# Shaping a minibinder to the helices of a DUF1476 protein

The binder covers a helical surface of the target, a DUF1476 domain-containing protein, where nonpolar side chains lie between an acidic stretch and a group of basic residues. All structures and binding effects described here are computed rather than measured, and may be mistaken.

Target sequence: MPRGPRVPDPVGQEEEKMSIFPDREAAFEQKFVHDEEVAFLVRMARERRFGLWAAGRMGQDEEAAAAYARSLVKGALDGKTDAELLAEVQRDLAARGVSASPTELQQAMLQAETGARTQVMGADPSALDRR

Starting binder, 71 residues: MPLTPEERRRRALARAARRFLAELFGEPPPSSETLTDDEWIDRGVENADSILALKILFAARVAKRARREEQ

Binder helix 1 lies against target E29, F32, V33 and E36, and helix 2 meets target R70, V73, K74 and L77. A loop passes target R48 and leads into helix 3, which covers target F40 and its neighbors. Each step edits the current lead, the best binder so far, beginning with the starting design.

## The loop and the surrounding helices

Step 1 makes the edit A48L in the loop, where alanine touches target R48. This is predicted to impair binding, and the edit is dropped. The variant has no reliable placement on the target, so contacts cannot explain the loss. Leucine may fit poorly among its present neighbors.

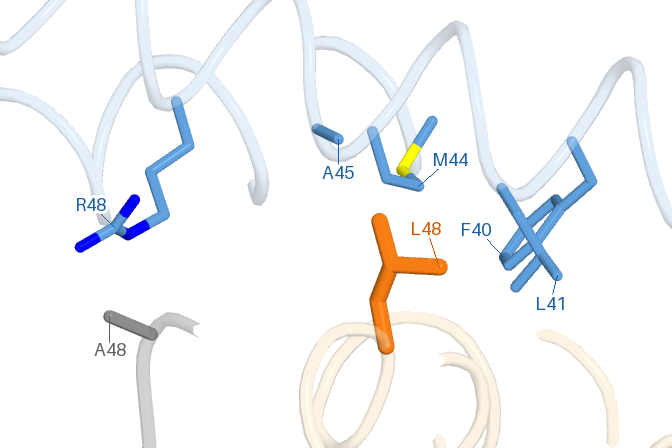
A48L overlaid on the earlier pose near target M44 and R48, with the old side chain gray, the new one orange and target residues blue. In every panel, a dashed line is a polar contact in that particular model; the text follows the consensus of the predictions, so the two can differ.

Step 2 pairs A12Y with I41W. Binder A12 rests against target E29, and binder I41 against target K74 and L77. The pair is predicted to be very harmful and is discarded. No dependable complex emerges. Two bulky rings may crowd the interface, though neither can be blamed individually.

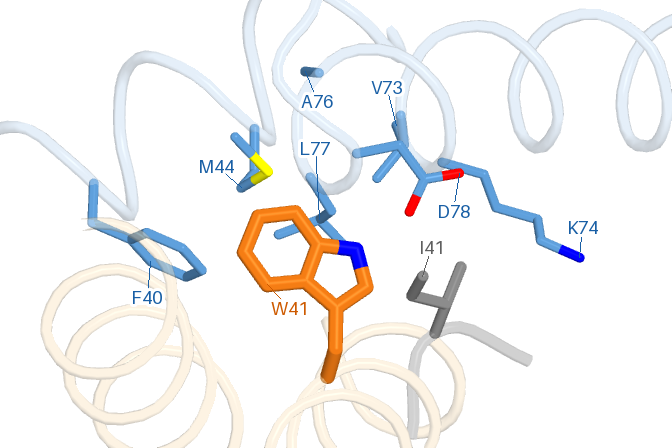
I41W overlaid on the earlier pose near target K74 and L77.

Step 3 combines A48Y, beside target R48, with F58H, which replaces a ring lying against target E36, E37 and F40. Together they are predicted to impair binding, so the starting design stays. The variant's position is uncertain. A bulkier loop or a more polar ring on helix 3 could be responsible.

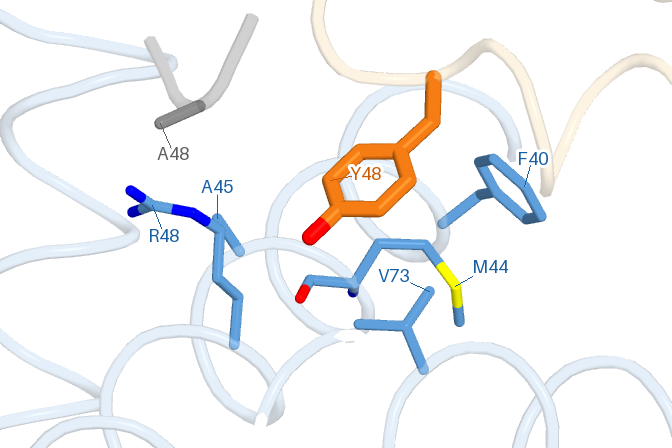
A48Y overlaid on the earlier pose near target M44, R48 and V73.

Step 4 makes F58Y alone, adding a hydroxyl to the ring that meets target E36, E37 and F40. The edit is predicted to impair binding severely and is not kept. The binder cannot be placed with confidence, but one possibility is that the hydroxyl at the ring's tip is buried without a suitable hydrogen-bond partner.

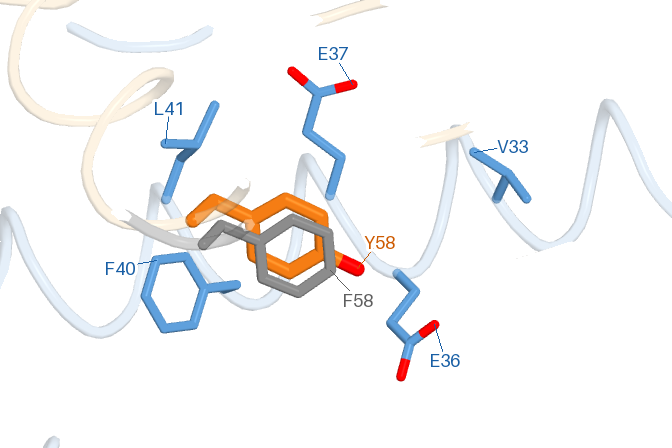
F58Y beside target E36, E37 and F40.

Step 5 brings L13F and V45L. Binder L13 touches target V33 and E36, while binder V45 touches target R70 and V73. This combination is predicted to be very harmful and is set aside. Both side chains grow, but without a trustworthy structure or separate edits, the cause remains open.

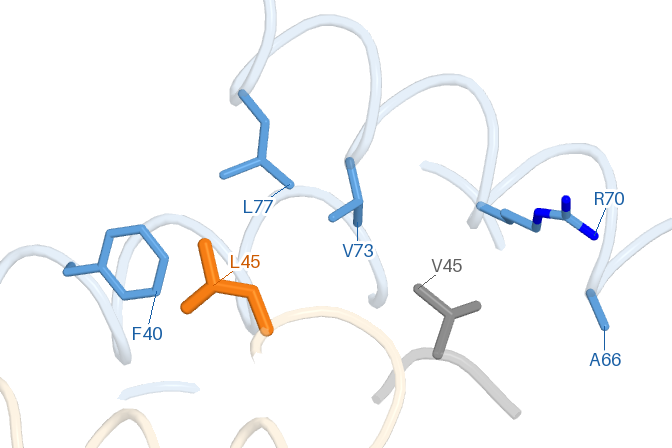
V45L overlaid on the earlier pose near target R70, V73 and L77.

In step 6, A16L enlarges a residue facing target V33, and V45D puts a charge where valine meets target R70 and V73. The edits are predicted to impair binding greatly, and neither is retained. No clear binding arrangement results. Aspartate could in principle pair with the arginine, but burying it beside target V73 may be costly, or the leucine may lack room.

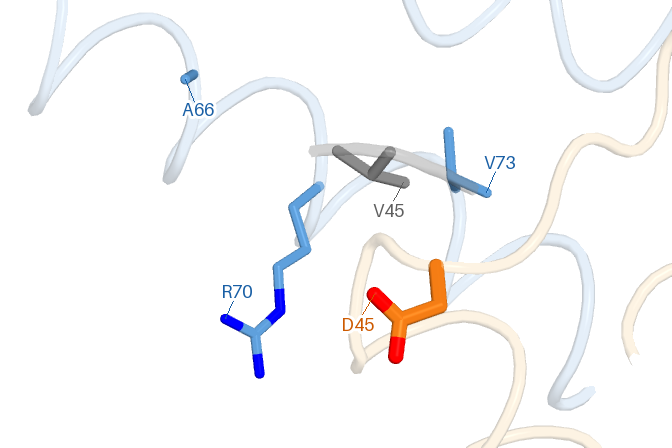
V45D overlaid on the earlier pose near target R70 and V73.

## The nonpolar patch around target F40, V73 and L77

Step 7 makes R61F in helix 3, where arginine leans on target L77 and hydrogen-bonds to its backbone. The edit is predicted to improve binding and enters the current lead. Phenylalanine gives up the hydrogen bond but touches both target F40 and L77, suggesting that nonpolar coverage matters more here.

Contacts along helix 2 also shift. Binder D42 replaces D38 in a salt bridge to target K74, binder E46 reaches target R70, and binder I41 leaves target K74 and L77.

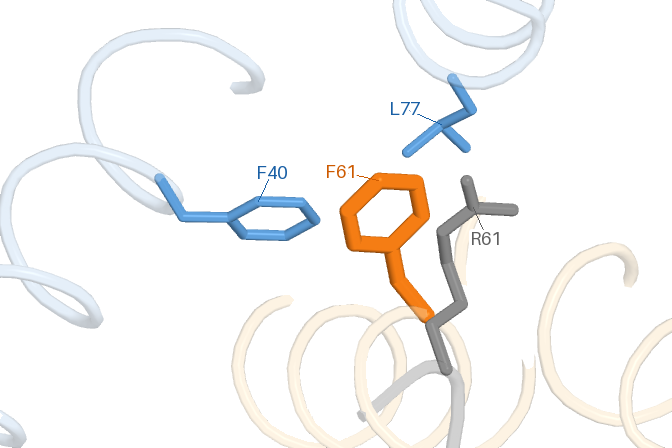
R61F beside target F40 and L77.

Step 8, V45I, adds one carbon to the side chain facing target R70 and V73. It is predicted to be harmless but no real help, so valine stays. Isoleucine keeps both contacts and adds target K74 and L77. Touching more residues does not necessarily make a better fit.

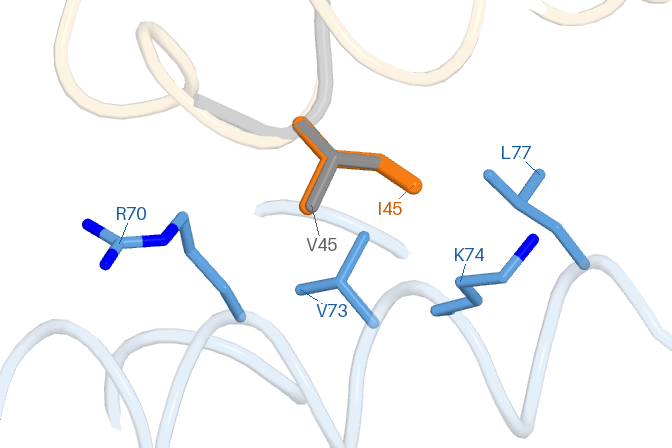
V45I among target R70, V73, K74 and L77.

Step 9 joins V45L, at that contact with target R70 and V73, to F58W, at the ring against target E36, E37 and F40. The pair is predicted to be helpful, and both edits carry forward. Binder L45 now meets target V73 and K74, and binder W58 spans target V33, E37 and F40. Binder D49 gains a backbone hydrogen bond to target Q119, while the links from binder D42 to target K74 and binder E46 to target R70 disappear.

Tryptophan may offer a broader surface without tyrosine's hydroxyl, although the credit cannot be divided. V45L also appears in step 5, so its effect must be read alongside the edits around it.

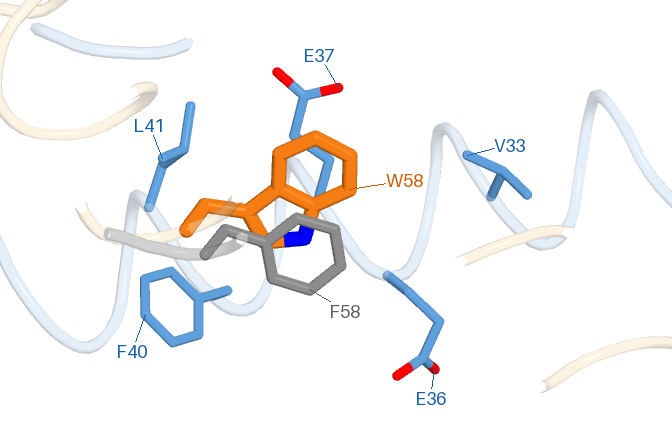
F58W beside target V33, E37 and F40.

Step 10 combines R8K with the reversal F61R. In the current lead, binder R8 forms a salt bridge with target E25, and binder F61 covers target F40 and L77. The change is predicted to impair binding and is rejected. Binder K8 holds no lasting contact, while binder R61 touches both nonpolar residues and regains its hydrogen bond. Target R48 gains contact with binder D49 but loses a backbone hydrogen bond with binder A48. The result fits a preference for phenylalanine at 61, though the lost salt bridge may contribute.

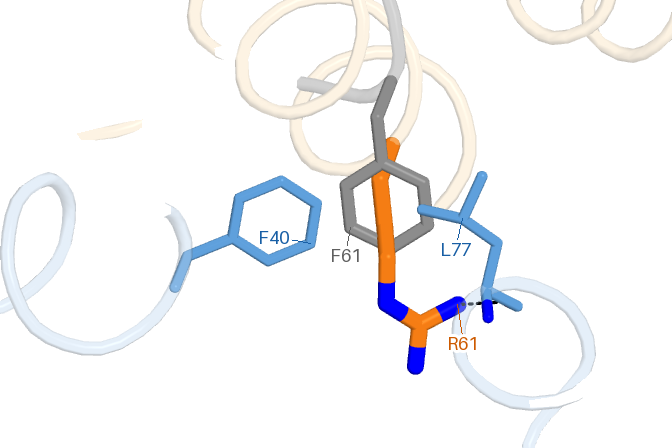
F61R beside target F40 and L77.

Step 11 makes S50T, at a loop residue grazing target Q119, and W58H, at the ring spanning target V33, E37 and F40. These edits are predicted to be very harmful, and the current lead stands. Threonine still only brushes target Q119. Histidine no longer reaches target V33, and binder K55 loses target L41. The smaller, more polar ring is the likelier cause, although it is not tested alone.

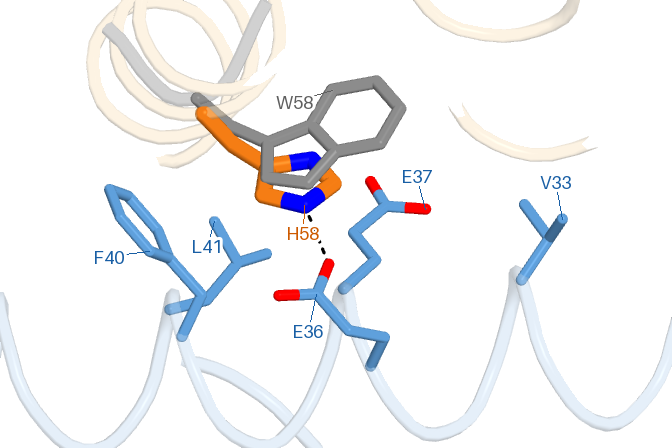
W58H beside target V33, E37 and F40.

## Along the target helix from E29 to L41

Step 12 pairs A12I, next to target E29, with W40H, at a binder position with no persistent target contact. Predicted to improve binding, this variant becomes the current lead. Binder I12 reaches target F32 as well as E29, while binder H40 remains unengaged. Binder L45 adds target L77, and binder A48 loses its backbone hydrogen bond to target R48. Isoleucine against an aromatic ring plausibly explains the gain, but an indirect effect of W40H cannot be excluded.

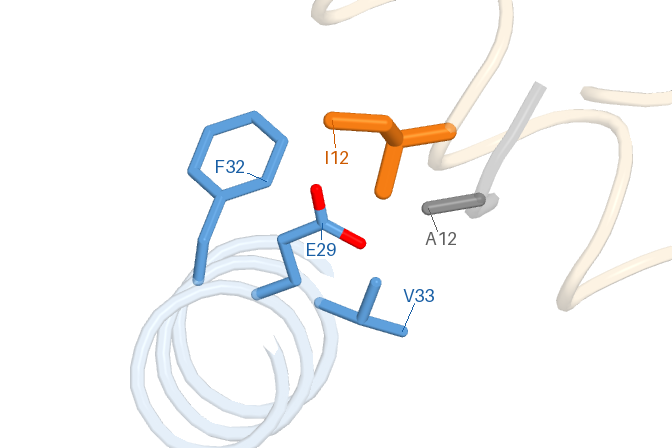
A12I beside target E29, F32 and V33.

Step 13 changes two charges through E46K and K55M. Binder E46 lightly touches target R70, and binder K55 lies against target L41. The pair is predicted to impair binding sharply and is dropped. No reliable complex is available to explain why. Repulsion between the new lysine and target R70 is possible, as is a cost of removing positive charge near the target's acidic stretch.

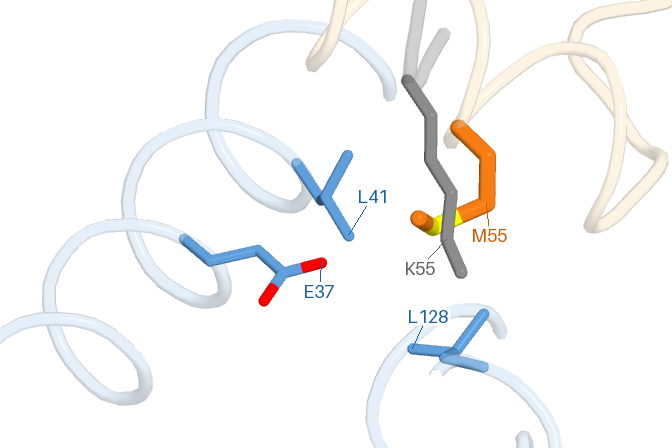
K55M near target E37 and L41.

Step 14 makes L57Y where leucine sits against target F40 and L77. This single edit is predicted to be very harmful, so leucine remains. The variant finds no convincing placement. A long, rigid ring with a polar tip probably suits this nonpolar site poorly.

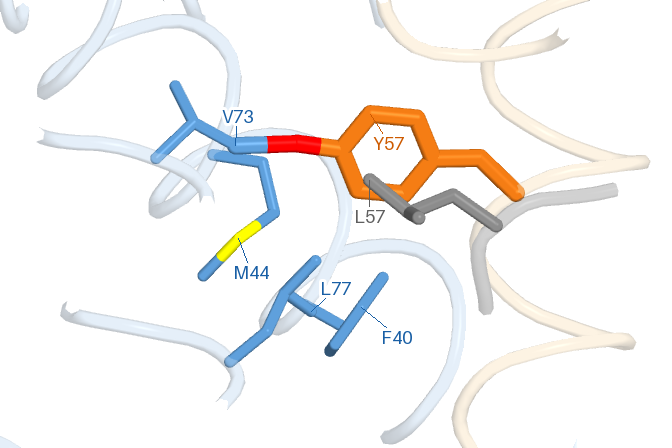
L57Y among target F40, M44, V73 and L77.

## The loops and the interface margin

Step 15 returns to A48L, with alanine now only skimming target R48. The edit is predicted to improve binding and joins the current lead. Leucine reaches target R48, R70 and V73, probably fitting against the valine and the hydrocarbon portions of the arginines. The same edit is predicted to be harmful in step 1. The intervening edits, perhaps nearby V45L, appear to have changed what the loop can accommodate.

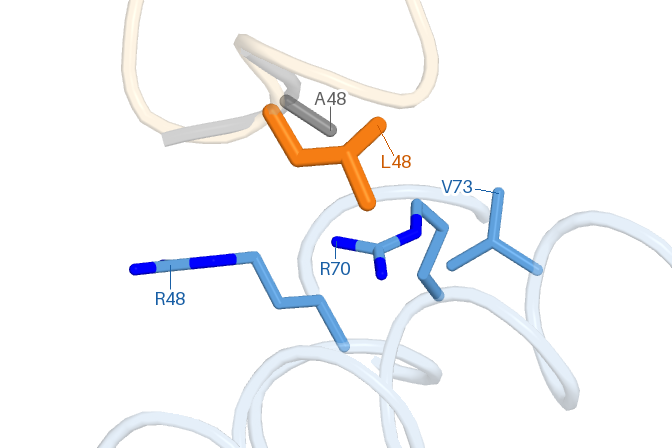
A48L among target R48, R70 and V73.

Step 16 makes S31E in a loop and E39Q in helix 2, at positions that keep no regular contact with the target. The pair is predicted to leave binding about unchanged and is not adopted. Neither new side chain engages the target, which probably explains the neutral result.

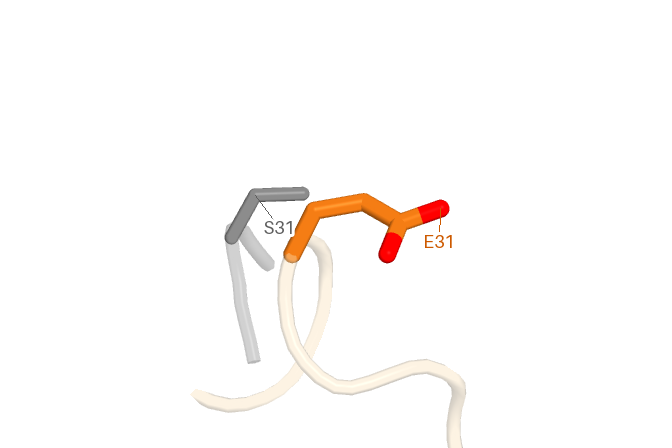
S31E, with no target residue close enough to be drawn.

## The whole interface

The best design is the one from step 15, carrying A12I, W40H, V45L, A48L, F58W and R61F. It is predicted to bind far better than the starting design, and its interface is modelled with confidence.

Final binder: MPLTPEERRRRILARAARRFLAELFGEPPPSSETLTDDEHIDRGLENLDSILALKILWAAFVAKRARREEQ

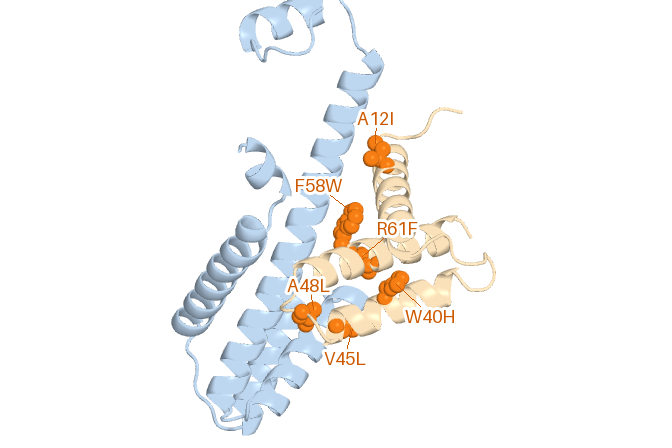
The final complex, with the target pale blue, the binder pale orange and side chains that differ from the start as orange spheres.

The predictions favor a nonpolar center on helix 3, with leucine at 57 and phenylalanine at 61 covering target F40 and L77, and tryptophan at 58 spanning target V33, E37, F40 and L41. Around it, they favor aliphatic side chains: isoleucine at 12 against target F32, leucine at 45 against target V73, K74 and L77, and, with the other edits present, leucine at 48 against target R48, R70 and V73. The gains at binder positions 12, 45 and 58 come only from paired edits. Salt bridges from binder R15 to target E29 and binder E46 to target R70 flank these contacts.

The predictions disfavor tyrosine at binder positions 57 and 58. Less certainly, because the edits come in pairs, they argue against histidine at 58, aspartate at 45, lysine at 46 with methionine at 55, and large rings at 12, 13, 41 and 48. Added bulk is favored only where its shape suits both the target and the neighboring binder residues.